Interviewer: The target is the C-terminal domain of the sporulation initiation factor Spo0A from Clostridia.

Target sequence: MTKQEKAEGEHMRKVYRLIRQLGMTSKYKGYYYVAEAVMMSMELQDYPIKITKDIYPHLAKKFKSTPVNIEHDIRTVINVCWTANKETMDRIAGYPLRYRPTNSEFVDMLAYYLVQTEYEEEEEQNPLMGNPQFKACQNLSGGL

Starting nanobody, numbered sequentially along the chain: EVQLVESGGGLVQAGGSLRLSCVASGIGSSLNDAAWYRQPPGNERDWVATIRNGKPYYADSVKGRFTVSRDNAKNTLYLQMNSLEPEDTATYYCWDIVKEIWGQGTLVTVSS

Computed backbone of the complex, before any changes:
């Protein structure tokens, strides 16, 4: 098993763990679609990804559905999370959400949360992996 | 272990201004994604403002009067509070979104 395959398996487990905390279960088709969409968003954090153009067609092909049905099935699970676990959604967002997030907002919100959580965990366990030069490059880019 | 320490609270007259600070300490101390909450006397803790992924968010009651910001070089979260009203009287808390830890709070009292 390659290092990339091992890392992807670990990310997928973290994605499903978070999705289950939100109250999604495998009885919803959107459970699997959200997981794949979040993985795609985590891999391409620095590039603009458009859910309609980039994610829905991929999911439709992989799961033998249509982009319209993918959109609907994702929206369905977001509605479930909104109704049953809004407090958890707000915690992940970092502020009280006024409106149910769009499919794109929800996927981006989960992907960002997981990337930041993983980064903080790696720094805590392995301080040298949070090399100041690596952080400084990111900060200089943001600060210039 | 990470600890958050708020400062800058105090007594101010209505219409005045205060600037709150929150400093994170410990290994992996970062306030890249953080929020301000407040607890008015005898009430529950209310959300005030958040900075997440470089973007600020505000409760309706403070929008236009309060500004949340972060100093990357100091790993410090700020809350600039202008046009203060007696209803802003509360203990203000810093919250690290990722680590899910609270600061100890700083008291703000706005007198009429």
């Amino acid at each position: 098993m390659t290092k990339q395959e091992k890392a992807e398996g670990e990310h997928m487990r973290k994605v499903y763990r978070l999705i289950r905390q939100l109250g999604m279960t495998s009885k919803y088709k959107g459970y699997y679609y959200v997981a794949e969409a979040v993985m795609m968003s985590m891999e391409l954090q620095d590039y603009p990804i458009k859910i309609t153009k980039d994610i829905y067609p991929h999911l439709a092909k992989k799961f033998k559905s249509t982009p319209v049905n993918i959109e609907h099935d994702i929206r369905t699970v977001i509605n479930v999370c909104w109704t049953a676990n809004k407090e958890t959604m707000d915690r992940i967002a970092g502020y009280p959400l006024r409106y149910r997030p769009t499919n794109s907002e929800f996927v981006d919100m989960l992907a960002y949360y997981l990337v930041q959580t993983e980064y903080e965990e790696e720094e805590e366990q392995n301080p040298l992996m949070g090399n100041p030069q690596f952080k400084a490059c990111q900060n200089l880019s943001g600060g210039l | 272990e990470v600890q958050l320490v708020e400062s800058g609270g105090g007594l101010v007259q209505a219409g005045g201004s205060l600037r709150l600070s929150c400093v994170a300490s410990g290994i992996g101390s970062s306030l890249n994604d953080a929020a301000w909450y407040r607890q008015p006397p005898g009430n529950e803790r209310d959300w005030v403002a958040t900075i997440r992924n470089g973007k600020p968010y505000y409760a309706d009651s403070v929008k236009g009067r309060f500004t949340v910001s972060r100093d990357n070089a100091k790993n410090t979260l700020y809350l600039q509070m202008n046009s203060l009203e007696p209803e802003d009287t509360a203990t203000y808390y810093c919250w690290d979104i990722v680590k899910e830890i609270w600061g100890q709070g700083t008291l703000v009292t706005v007198s009429s």

Designer: All structures here are models, and the effects on binding are computed estimates that no experiment has checked.

Interviewer: The first design changes K to N at position 99, in the binder's CDR3. The lysine only grazes the target's E120 and E124. What happens?

Designer: It ranks far lower, and the complex can no longer be modeled with confidence, so there are no new contacts to describe. Losing a positive charge beside two glutamates may contribute, although such light contact hardly explains so large a drop. The starting sequence remains the template, the best design so far.

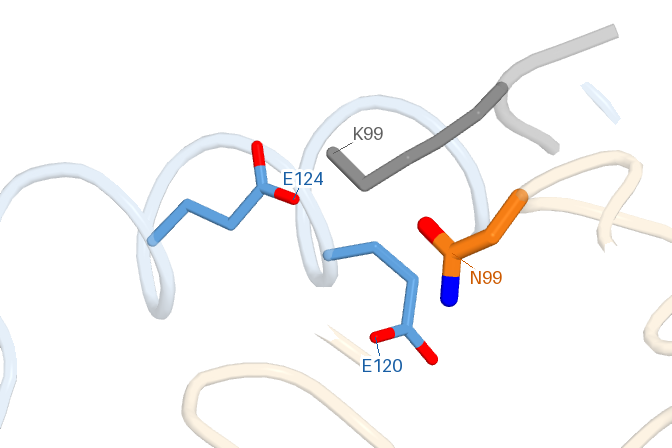
K to N at position 99 near E120 and E124, with the old side chain gray, the new one orange and target residues blue. These views use one predicted model apiece and draw its polar contacts as dashes; the description keeps to bonds found in a majority of the models.

Interviewer: What about D to P at position 33, in CDR1? The aspartate lies against the target's Y112 and hydrogen bonds to it and to Q116.

Designer: That mutation is predicted to be damaging and is dropped. Proline touches both residues, but its side chain cannot hydrogen bond. The binder shifts, gaining contacts through its I27 and S30 while its R52 leaves the target's A93. The small ring probably offers too little in exchange for the lost bonds.

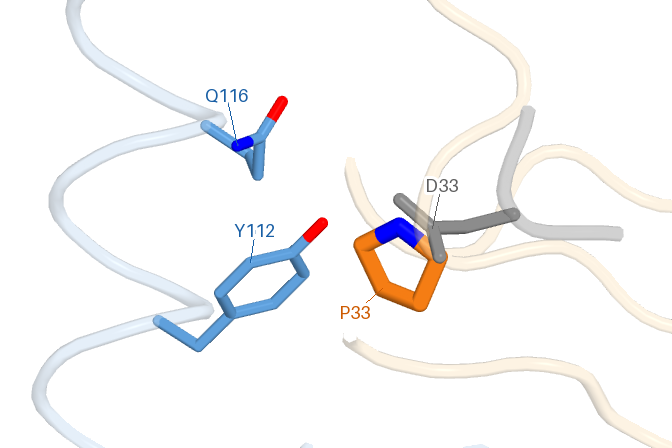
D to P at position 33, with the target's Y112 and Q116.

Interviewer: In CDR3, the binder's V98 rests against the target's Q116, T117 and E120. How does V to I at position 98 fare?

Designer: It ranks higher and becomes the template. Isoleucine keeps all three contacts and also reaches the target's Y113. It branches like valine but has one more carbon, which likely fills space beside that aromatic ring without disturbing the existing fit.

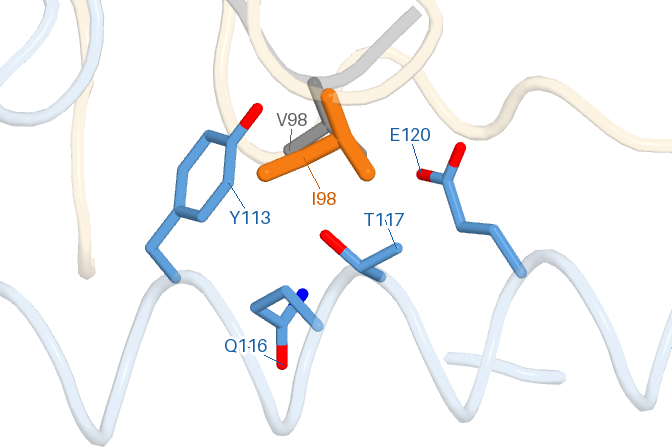
V to I at position 98, with the target's Y113, Q116, T117 and E120.

Interviewer: Take S to V at position 29, in CDR1, where the serine makes no consistent contact with the target.

Designer: The ranking is essentially unchanged, so the template keeps serine. Valine just brushes the target's E120, and the binder's neighboring S30 gains a hydrogen bond to that glutamate. Position 29 seems too peripheral for a nonpolar group to bury much surface.

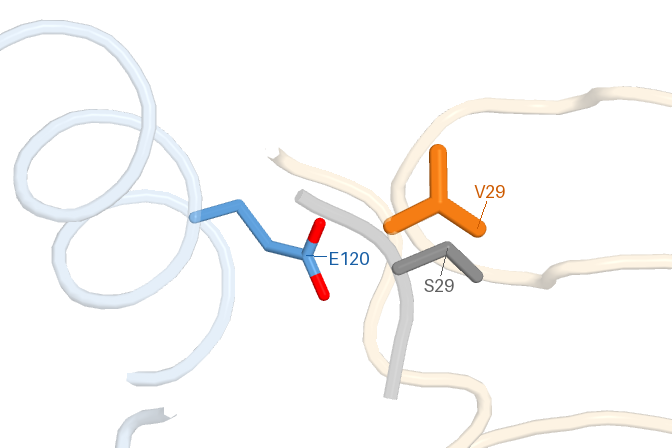
V in place of S at position 29, near the target's E120.

Interviewer: And D to K at position 96? This CDR3 aspartate sits close to the target's E120, which is also negative.

Designer: The reversal is predicted to be advantageous, and it joins I98 in the template. Lysine forms a salt bridge with E120, so the likely gain comes from turning repulsion into attraction. Elsewhere, the binder's I27 meets the target's E124 and the binder's W95 meets the target's G94, while the binder's E100 loses a hydrogen bond to the target's Y113.

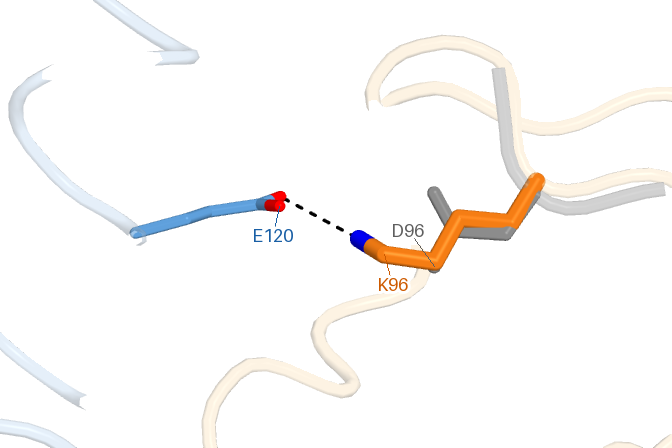
D to K at position 96, beside the target's E120.

Interviewer: Back in CDR1, consider D to F at position 33. In the current template, the aspartate touches the target's Y112 and hydrogen bonds to it.

Designer: This design ranks higher, and F33 is carried forward. The ring contacts the target's A93, G94, Y112, Y113 and Q116, spanning a loop and a helix. The binder repositions: its N53 gains a backbone hydrogen bond to Y112, while its T50 and R52 give up some contacts around target residues 92 to 95. My inference is that a broad aromatic surface near two tyrosines more than repays the aspartate's lost bond, which the smaller proline could not do.

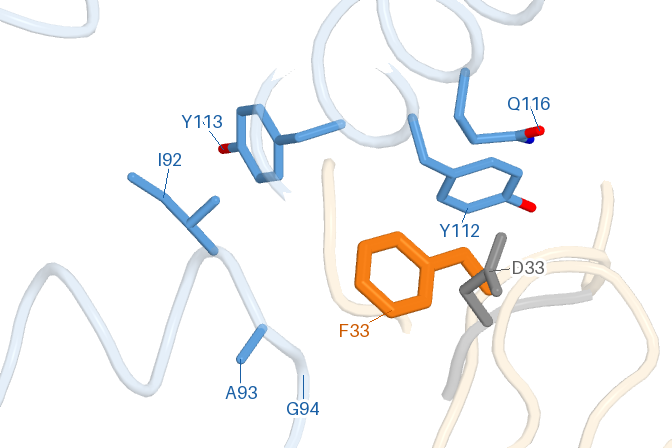
D to F at position 33, among the target's A93, G94, Y112, Y113 and Q116.

Interviewer: The binder's Y57, in CDR2, leans on the target's Y95. What does Y to I at position 57 do?

Designer: It is predicted to be tolerated, with no real gain, and tyrosine stays. Isoleucine still reaches Y95, suggesting that this contact does not require an aromatic ring. The binder's R52 trades a hydrogen bond to the target's A93 backbone for a salt bridge with the target's D108, and the binder's F33 loses touch with Q116.

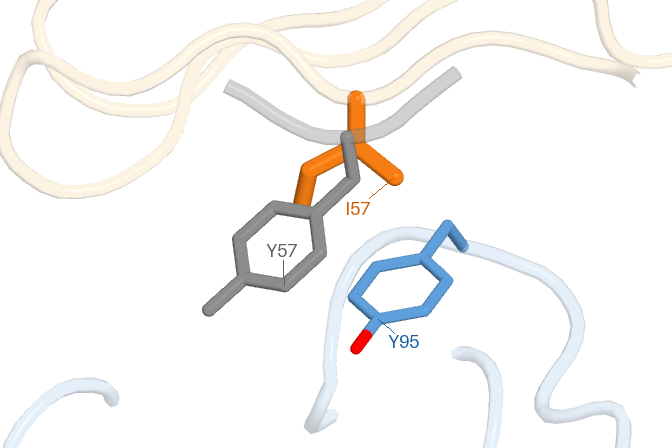
Y to I at position 57, next to the target's Y95.

Interviewer: Also in CDR2, there is N to L at position 53. The asparagine lies against the target's Y112 and has that backbone hydrogen bond to it.

Designer: Leucine ranks lower and is left out. It touches the target's Y47 as well as Y112, but the hydrogen bond disappears. A branched, nonpolar side chain may keep the backbone from settling where that bond can form.

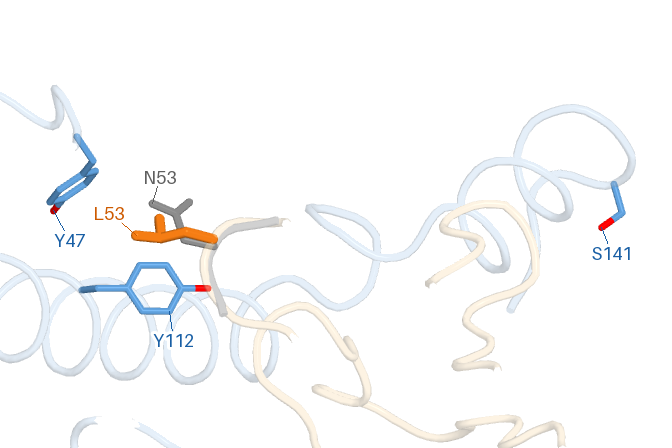
N to L at position 53, with the target's Y47, Y112 and S141.

Interviewer: What about F to P at position 33, where the phenylalanine covers the target's A93, G94, Y112, Y113 and Q116?

Designer: The prediction is that it is damaging, so F33 remains. Proline retains only the Y112 contact. The binder's N32 gains a hydrogen bond to Y112 and its K99 a salt bridge with the target's E120, but these apparently cannot replace the ring's coverage. Proline supplies neither aspartate's polar bonding nor phenylalanine's breadth, and it may also constrain the loop.

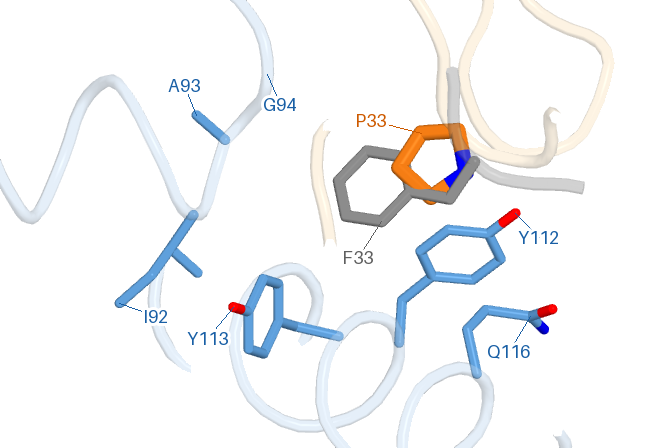
F to P at position 33, with the target's A93, G94, Y112, Y113 and Q116.

Interviewer: Suppose the mutation is N to G at position 53, removing the side chain that rests on the target's Y112.

Designer: It ranks about level with the template, which keeps asparagine. Glycine loses the packing but preserves the backbone hydrogen bond to Y112. Set beside leucine, this suggests that the bond matters more here than side-chain contact does.

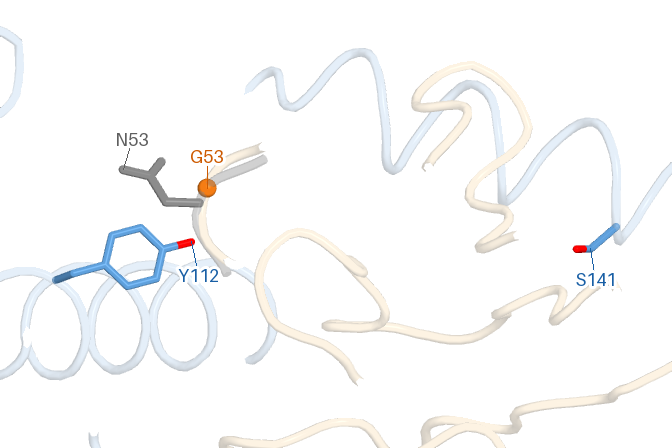
N to G at position 53, near the target's Y112 and S141.

Interviewer: How about I to V at position 51, a CDR2 residue with no lasting contact with the target?

Designer: The mutation is predicted to be neutral and is not adopted. Valine makes no lasting contact either, so removing one carbon presumably leaves the interface much as it was.

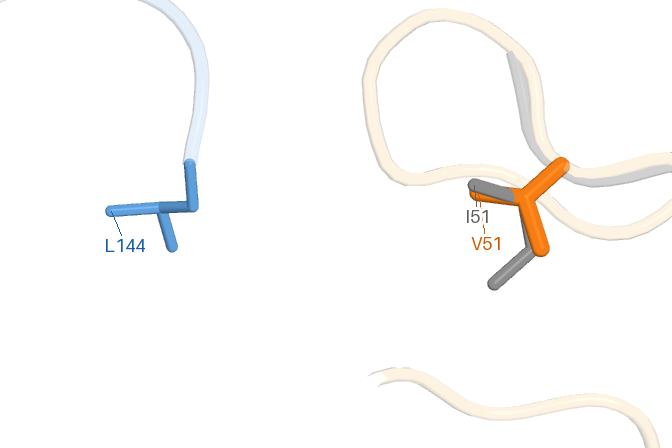
I to V at position 51, shown with the target's L144.

Interviewer: In CDR3, the binder's I97 sits against the target's G94. What comes of I to V at position 97?

Designer: The ranking holds steady, and the template retains isoleucine. Valine still touches G94, so the extra carbon appears dispensable here, in contrast to position 98. The binder's N32 gains a hydrogen bond to the target's Q116 and its T50 touches the target's Y95, while its F33 slips away from Q116.

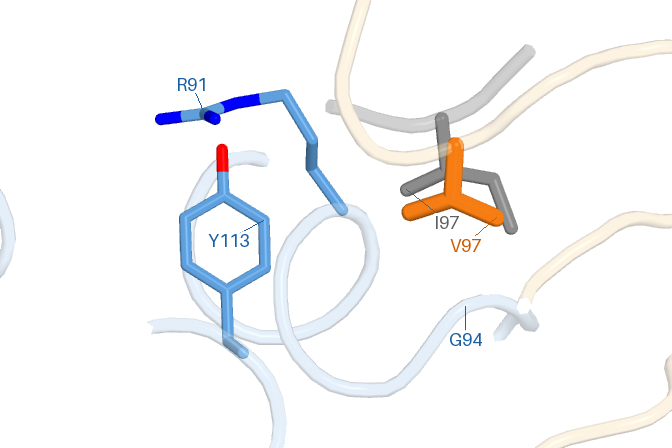
I to V at position 97, with the target's R91, G94 and Y113.

Interviewer: Consider N to W at position 53, again replacing the asparagine that touches the target's Y112 and bonds to it through the backbone.

Designer: Tryptophan ranks lower and is set aside. It spreads over the target's Y112, V115, Q116 and Y119 and hydrogen bonds to Q116, and the binder's S30 and R52 add contacts too. Yet the backbone bond to Y112 is gone, and the binder's F33 loses its contact with that tyrosine. Both leucine and tryptophan break the bond, whereas glycine keeps it, so bulk here probably disrupts the arrangement around Y112, even as it touches more of the target.

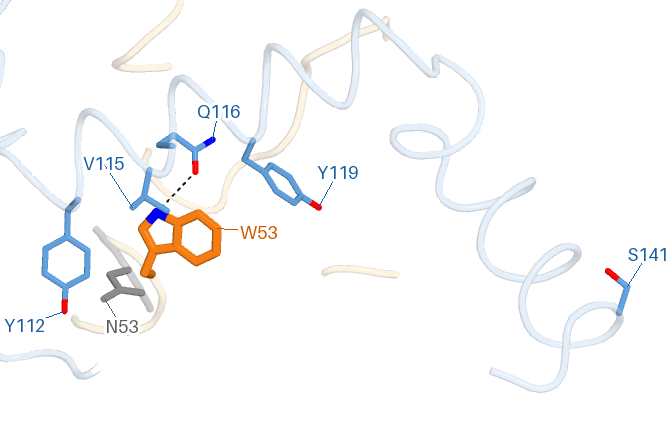
N to W at position 53, with the target's Y112, V115, Q116 and Y119.

Interviewer: In CDR1, the binder's I27 rests on the target's E124. What is the effect of I to V at position 27?

Designer: It is predicted to be tolerated, without improving on the template, so I27 stays. Valine keeps the E124 contact and adds the target's P127. Either branched side chain seems adequate at this edge of the interface.

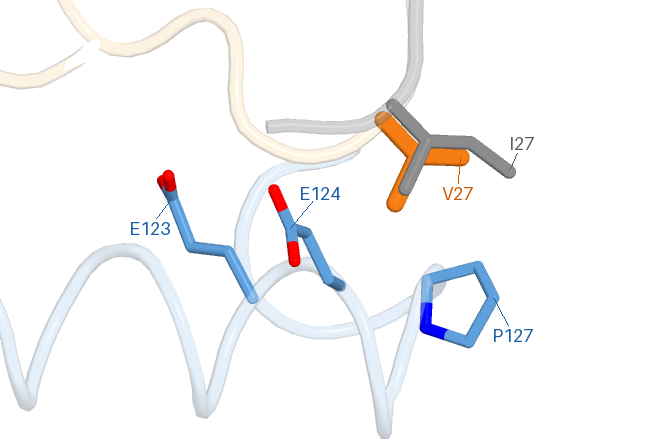
I to V at position 27, near the target's E123, E124 and P127.

Interviewer: And S to T at position 30, where the CDR1 serine hydrogen bonds to the target's E123?

Designer: The two rank about equally, and serine is retained. Threonine preserves the bond and also touches the target's Y119. Both residues offer a hydroxyl to the glutamate, and the added methyl group apparently contributes little.

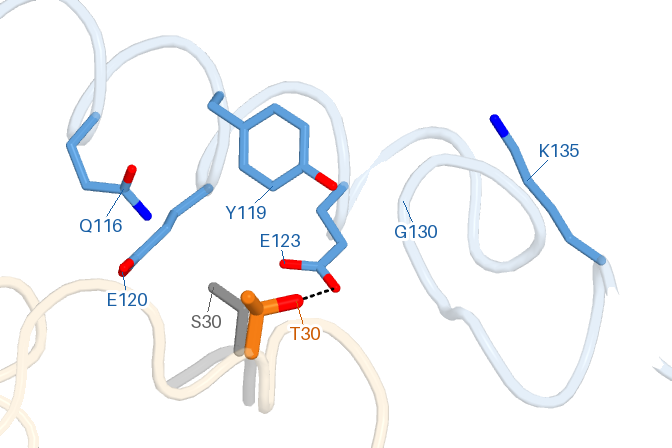
S to T at position 30, with target residues including Y119 and E123.

Interviewer: The binder's G28, also in CDR1, only skims the target's E123 and E124. How does G to A at position 28 compare?

Designer: There is no appreciable change in rank, and the template keeps glycine. Alanine settles against the target's E120 and E124, while the binder's F33 loses its contact with Q116. There seems to be room for a methyl group, but it offers little to charged neighbors.

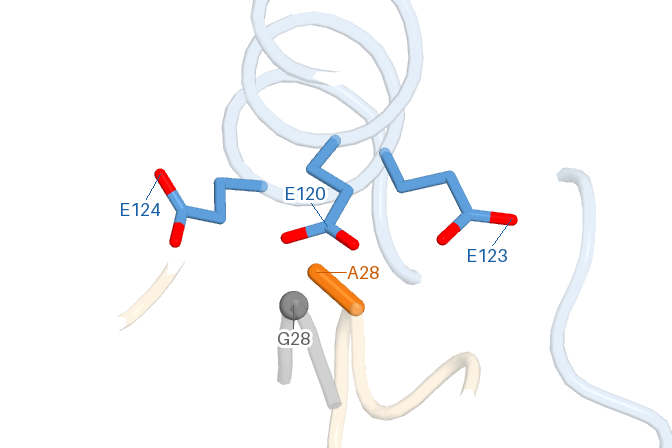
G to A at position 28, facing the target's E120, E123 and E124.

Interviewer: What about G to V at position 28, putting a branched side chain where glycine scarcely reaches the target's E123 and E124?

Designer: This too is predicted to be tolerated and is not carried forward. Valine contacts the target's E120, E123 and E124, and the binder's K99 comes to lie against E120. As with alanine, nonpolar contact with an acidic surface probably earns little.

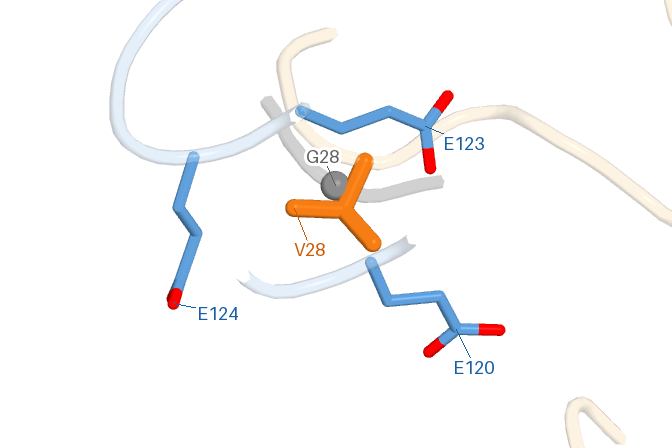
G to V at position 28, alongside the target's E120, E123 and E124.

Interviewer: Which design is the best overall?

Designer: The template with three mutations: V to I at position 98, D to K at position 96 and D to F at position 33. It ranks far higher than the starting nanobody, and its interface is modeled with confidence.

Final sequence: EVQLVESGGGLVQAGGSLRLSCVASGIGSSLNFAAWYRQPPGNERDWVATIRNGKPYYADSVKGRFTVSRDNAKNTLYLQMNSLEPEDTATYYCWKIIKEIWGQGTLVTVSS

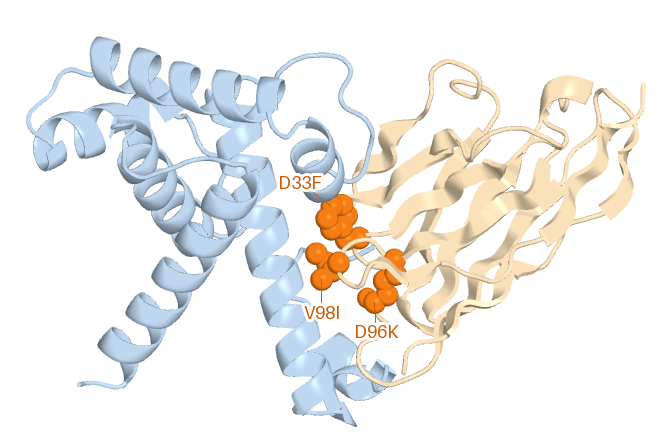
The whole final complex, with the target pale blue, the binder pale orange and the side chains that differ from the start as orange spheres.

Interviewer: So what does this target want from a binder?

Designer: The predictions favor nonpolar packing around the target's Y112 and Y113, with positive charge facing its E120 and E124. On the binder, that means a broad aromatic side chain at 33, isoleucine at 98, and lysines at 96 and 99, which form modeled salt bridges with E120 and E124 respectively. Position 53 does best with asparagine or glycine, preserving the backbone bond to Y112.

The binder's W47, T50, R52 and D60 engage the target's stretch from A93 to R98, but are never varied, so their preferences are unknown. Binder positions 27 to 30, 51, 57 and 97 accept the substitutions tried without benefit.

The models argue against proline at 33, leucine or tryptophan at 53, a negative charge at 96 and, most strongly, asparagine in place of lysine at 99. Extra contact alone does not ensure better predicted binding, particularly when it displaces the interactions with Y112.